Design review of a minibinder against ribonuclease VapC

A methionine on a loop, flanked by charged residues, marked one end of the binding site on ribonuclease VapC from a Candidatus Woesearchaeota archaeon. From there the site ran along a hydrophobic strip of helices edged with acidic side chains. Every structure and outcome here was computed, and nothing was measured.

Target sequence: MAVLDSSFVIDVLRNYKPALELLEQIERHETIFVTAITIMELWEGALKDKMPEHEKKVVEDFLGATNILNFDMRAAKRTAEINHELSRTPIEPEDAMIAGITFVQGETLVTRDQDFAMIPGLKVLKY

Starting binder, 66 residues: SEIIEEIRRKLEALLSELKAAGVPDEERRKKLEEAASGVYSELKRAGASLSILFSLIALRRPIIRQ

The binder's third helix laid L50, F54, I57 and A58 along the strip and presented R60, R61 and R65 to the target's acids. Its second helix contacted one edge. This design was the initial running best, on which mutants were built and against which they were judged.

Mutant 1. S to V at position 55 and R to L at position 61 gave a large predicted loss. The binder's R61 had formed a salt bridge with target E55 and a hydrogen bond to the backbone of target L13. Leucine could supply neither, a plausible cause, though the mutant could not be placed reliably and neither substitution was isolated.

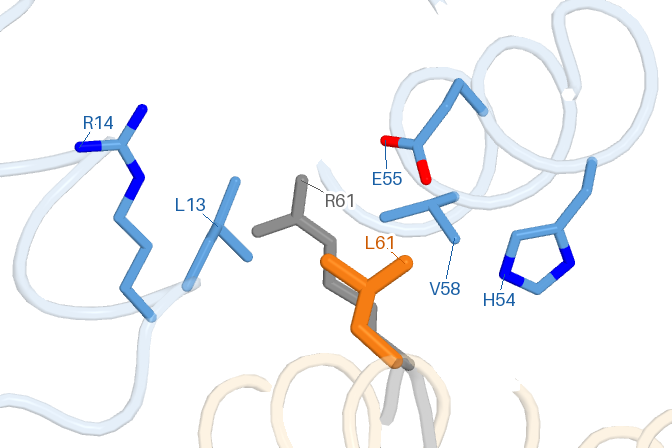
R to L at position 61 near target L13, E55 and V58, with the old side chain gray, the new one orange and target residues blue. In every panel, a dashed line is a polar contact in that particular model; a bond that most other predictions lack is treated as absent in the text.

Mutant 2. With Y to R at position 40 and R to H at position 65, the design ranked far worse. The binder's Y40 had hydrogen-bonded to the backbone of target D61, and its R65 had paired with target D49 and E55. No dependable pose emerged to show what replaced those contacts.

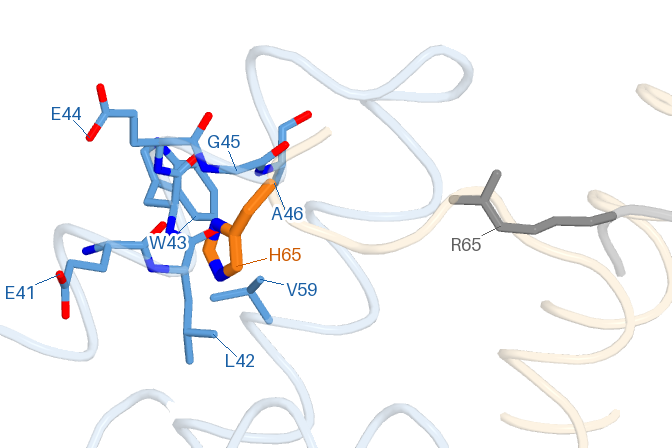
R to H at position 65, overlaid on the earlier pose, with target E41 to A46 and V59.

Mutant 3. R to S at position 65, made alone, ranked lower. Serine lost the salt bridges to target D49 and E55 and only grazed target M51, suggesting that this end of the third helix needed a side chain with more reach.

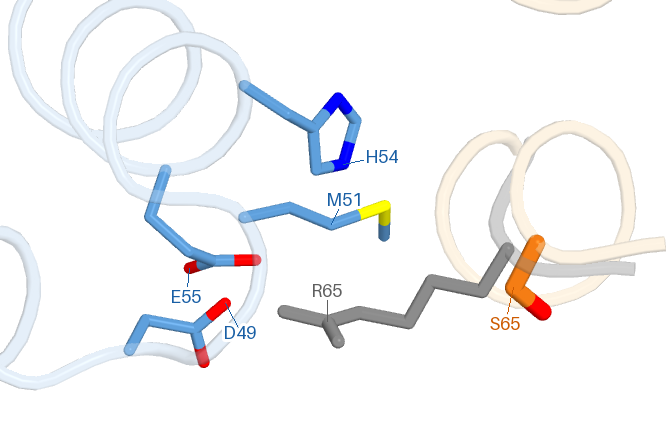
R to S at position 65, with target D49, M51, H54 and E55.

Mutant 4. R to N at position 8 and S to K at position 55 brought a predicted loss. Position 8, on the first helix, had no lasting target contact either way. The lysine lay against target L20 and added a salt bridge to target E24, so the contacts did not explain the result.

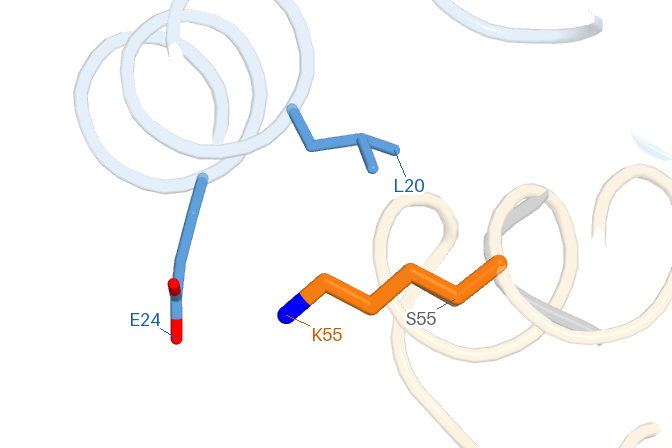
S to K at position 55, with target L20 and E24.

Mutant 5. E to L at position 33 with R to L at position 65 ranked far lower. The binder's L65 still met target M51 but could not pair with the nearby acids, while position 33 lost its hydrogen bond to target H54. Binder R61 also released the backbone of target L13. The combined polar losses probably contributed.

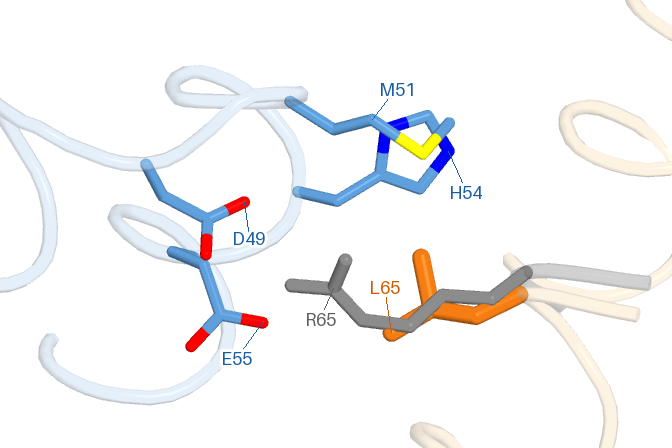
R to L at position 65, with target D49, M51, H54 and E55.

Mutant 6. R to Y at position 29 and S to Y at position 55 ranked worse. The binder's Y29 rested on target M51 as arginine had, its Y55 leaned on target L20, and its F54 reached target A65. Nothing in these contacts accounted for the drop.

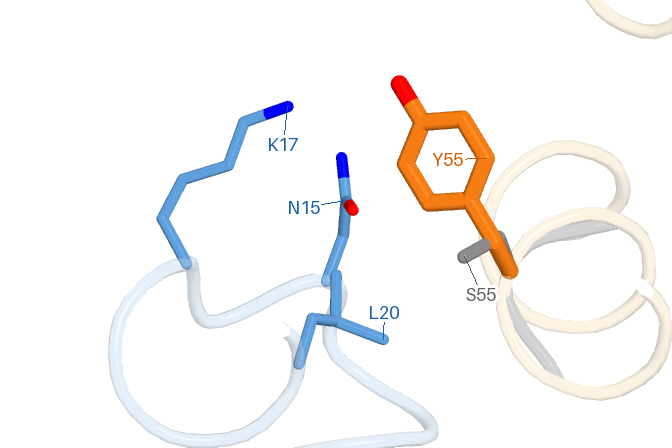
S to Y at position 55, with target N15, K17 and L20.

Mutant 7. E to Q at position 33 and R to V at position 61 produced a large predicted loss, with no trustworthy pose. Valine could not reproduce the arginine's salt bridge to target E55 and generally suits helices poorly, although the glutamine may have shared the blame.

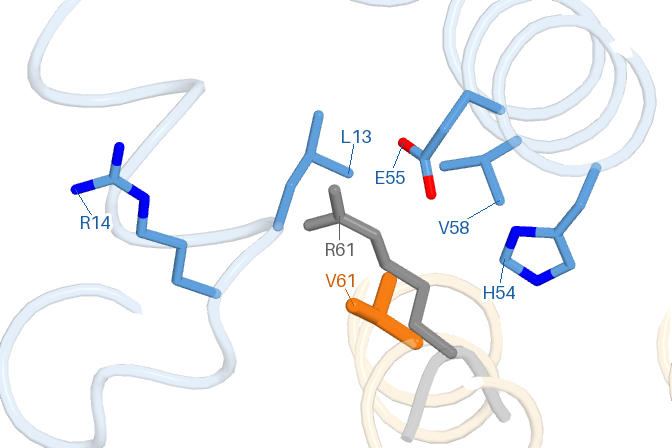
R to V at position 61, with target L13, E55 and V58.

Mutant 8. R to H at position 61 ranked lower by itself. Histidine touched target R14 and hydrogen-bonded to target E55, but gave up the salt bridge and the contacts with target L13 and V58. Together with the leucine and valine results, this pointed to a preference for a long, positive side chain.

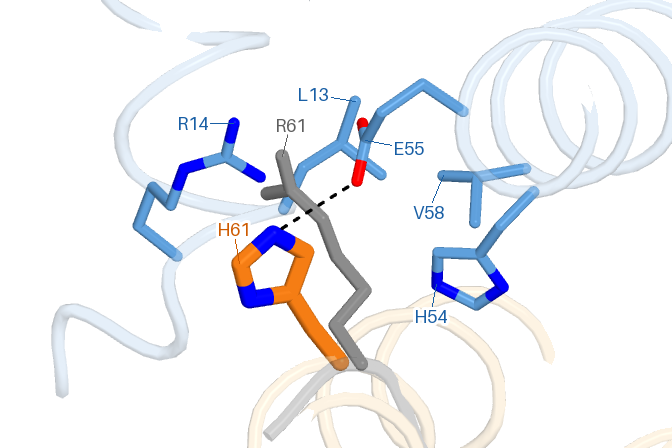
R to H at position 61, with target L13, R14, E55 and V58.

Mutant 9. L to W at position 50 plus R to K at position 65 ranked far worse. Lysine preserved the salt bridges to target D49 and E55. Tryptophan stayed on target I32 but traded target A65 for more contact with target E27, and binder S49 and F54 gained contacts. The interface offered no clear reason for so large a fall.

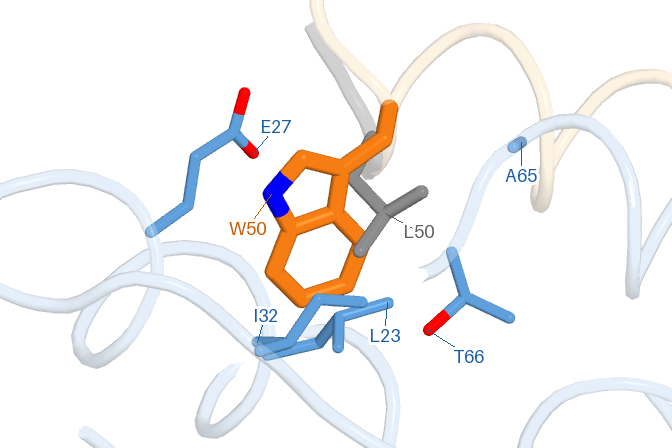
L to W at position 50, with target E27, I32 and A65.

Mutant 10. R to F at position 8 left the ranking about unchanged. Neither side chain engaged the target steadily, which probably explained the tolerance. The starting design remained the running best.

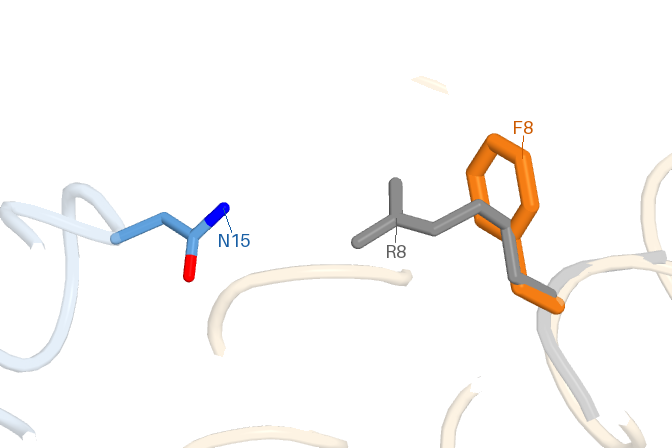
R to F at position 8, with target N15.

Mutant 11. F to A at position 54 gave a predicted gain and became the running best. The ring had contacted target V12, L23 and F62, whereas alanine met only F62, and binder L50 now reached target L23. The smaller residue may have let the helix settle more comfortably. Binder R61 moved near the like-charged target R14 and lost its hydrogen bond to target L13, so that bond appeared dispensable.

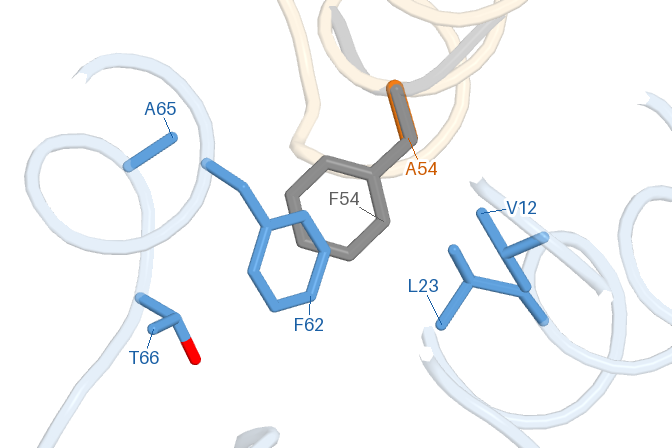
F to A at position 54, with target V12, L23 and F62.

Mutant 12. K to Y at position 44 and R to L at position 60 ranked about level with the new running best and were not kept. Tyrosine maintained the hydrogen bond to the backbone of target G64. Leucine abandoned the salt bridge to target D61, which suggested that this pairing contributed little.

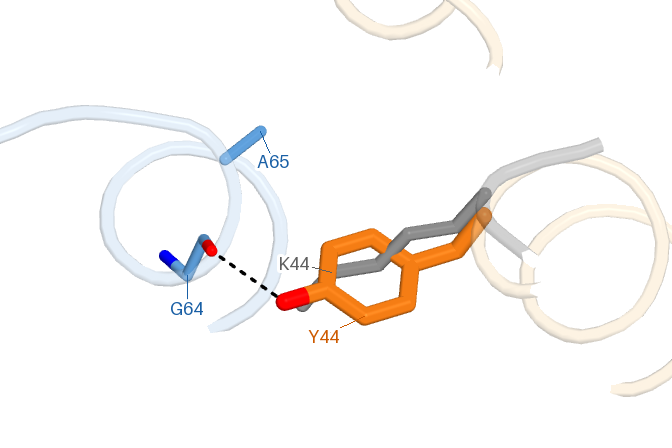
K to Y at position 44, with target G64 and A65.

Mutant 13. E to D at position 33 and R to E at position 65 ranked worse. The aspartate engaged target H54 and K57, while the reversed charge at position 65 exchanged target D49 and E55 for target K50. Binder R61 paired with target D49 but also neared that lysine, and binder A54 left target F62. The new pairings may have unseated the helix.

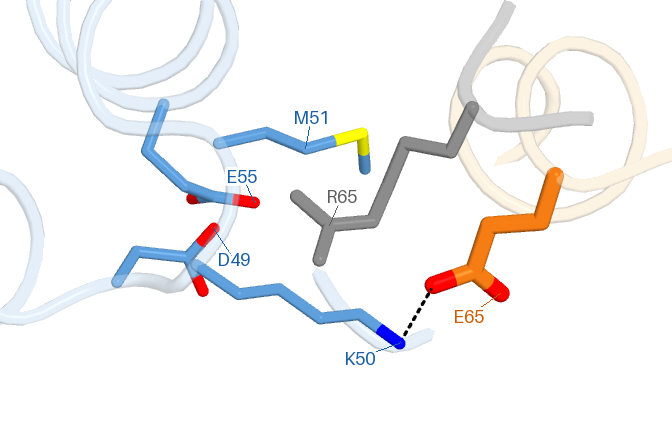
R to E at position 65, with target D49, K50, M51 and E55.

Mutant 14. A to G at position 36 and P to Q at position 62 ranked higher, and both joined the running best. Position 36 stayed off the interface. Glutamine hydrogen-bonded to target N15, where proline had made no stable contact, and binder E33 settled against target K57. The new bond and the removal of a proline from a helix were plausible causes, but neither substitution was tested alone.

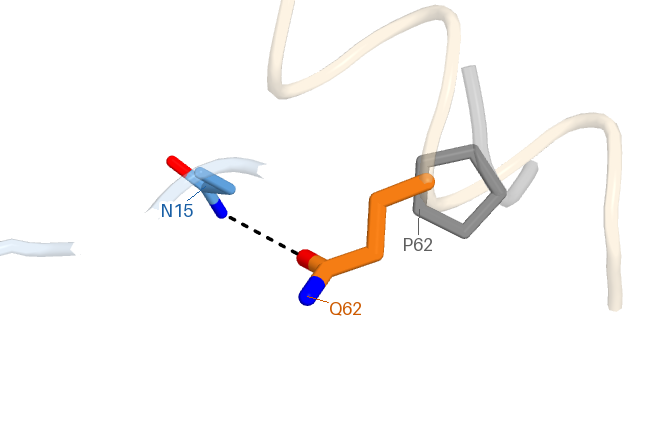
P to Q at position 62, with target N15.

Mutant 15. L to F at position 50 and S to E at position 55 made no appreciable difference to the ranking and were dropped. Phenylalanine kept the leucine's partners and added target F62, and the glutamate lay on target L20. Binder A54 lost target F62 and binder E33 lost target K57, perhaps cancelling any benefit.

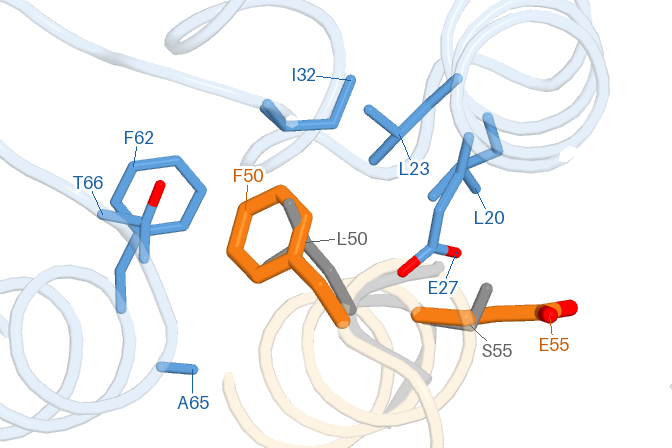
L to F at position 50 and S to E at position 55, with target L20, L23, I32 and F62.

Mutant 16. R to L at position 65, this time alone, gave a predicted loss. Leucine retained target M51 but forfeited the salt bridges to target D49 and E55, and binder E33 came off target K57. Hydrophobic contact with the methionine alone seemed insufficient.

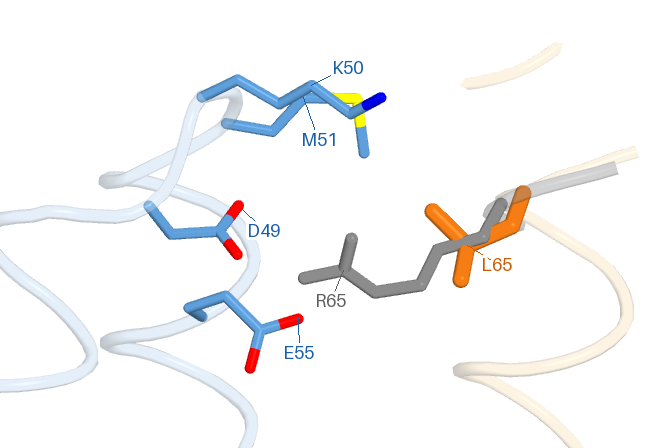
R to L at position 65, with target D49, K50, M51 and E55.

Mutant 17. Y to F at position 40 ranked about the same and was not carried forward. The ring still rested on target D61 but no longer hydrogen-bonded to its backbone, implying that the hydroxyl mattered little. Elsewhere, binder R8 approached the like-charged target K17.

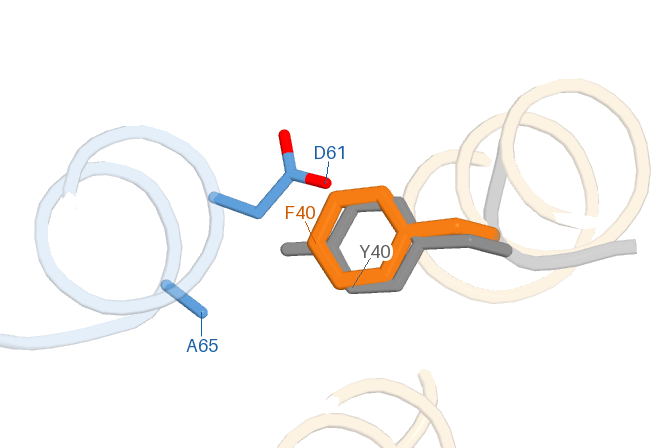
Y to F at position 40, with target D61 and A65.

Mutant 18. E to R at position 2 and L to T at position 50 were roughly neutral, so the running best stood. Position 2 lay outside the interface. Threonine kept target I32 and added hydrogen bonds to target E27 and the backbone of target A65, possibly offsetting lost contact with target L23 and T66.

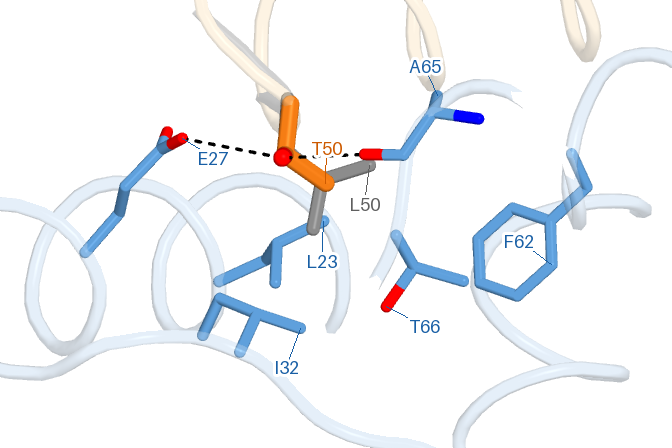
L to T at position 50, with target E27, I32 and A65.

Mutant 19. Y to E at position 40 and R to F at position 65 ranked better and became the running best. Phenylalanine surrendered the salt bridges but spread across target M51, H54 and E55, a broader footprint than leucine's, and binder E26 gained a hydrogen bond to target H54. This may have outweighed placing binder E40 near the like-charged target D61 and losing the contact of binder I64 with target H54, though neither substitution was isolated.

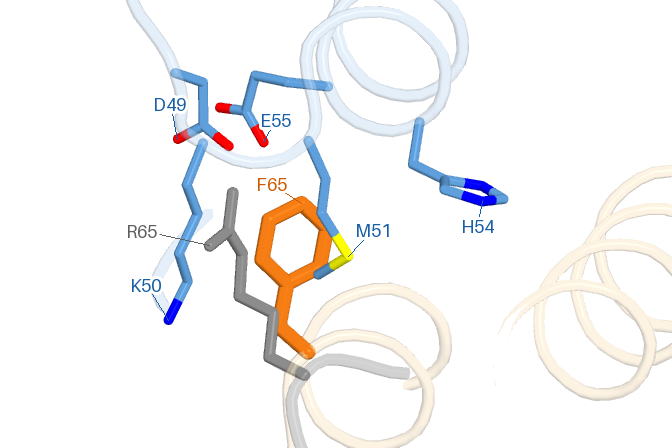
R to F at position 65, with target M51, H54 and E55.

Mutant 19 was the best design overall and ranked far higher than the start, with a confidently predicted interface. It carried A to G at position 36, Y to E at position 40, F to A at position 54, P to Q at position 62 and R to F at position 65.

Final binder: SEIIEEIRRKLEALLSELKAAGVPDEERRKKLEEAGSGVESELKRAGASLSILASLIALRRQIIFQ

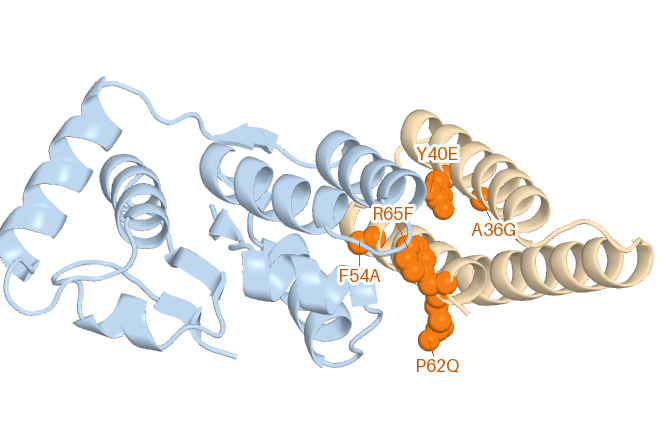
The final complex, with the target pale blue, the binder pale orange and side chains that differ from the start as orange spheres.

The predictions favored a third helix lying along the target's hydrophobic strip with modest side chains: L50 against target L23, I32, A65 and T66, I57 against target V58 and F62, and A58 against target L13. Alanine was preferred to phenylalanine at position 54, the only gain traced to a single substitution. Position 50 accepted phenylalanine or threonine in paired mutants. On the second helix, E26, R29 and E33 covered target M51, H54 and K57, while binder positions 40, 44 and 60 appeared tolerant.

Toward the binder's C-terminus, the predictions favored arginine at position 61 for target E55 and, within a paired change, glutamine over proline at position 62 for target N15. Position 65 did best when it engaged target E55 as well as M51, through arginine's charge or, alongside binder E40, a broad phenylalanine ring. The choices to avoid were shorter replacements for binder R61 and serine or leucine at position 65. Histidine, lysine and glutamate there, arginine at position 40 and tryptophan at position 50 appeared only in pairs that ranked lower, and no mutant that enlarged position 55 gave a predicted gain.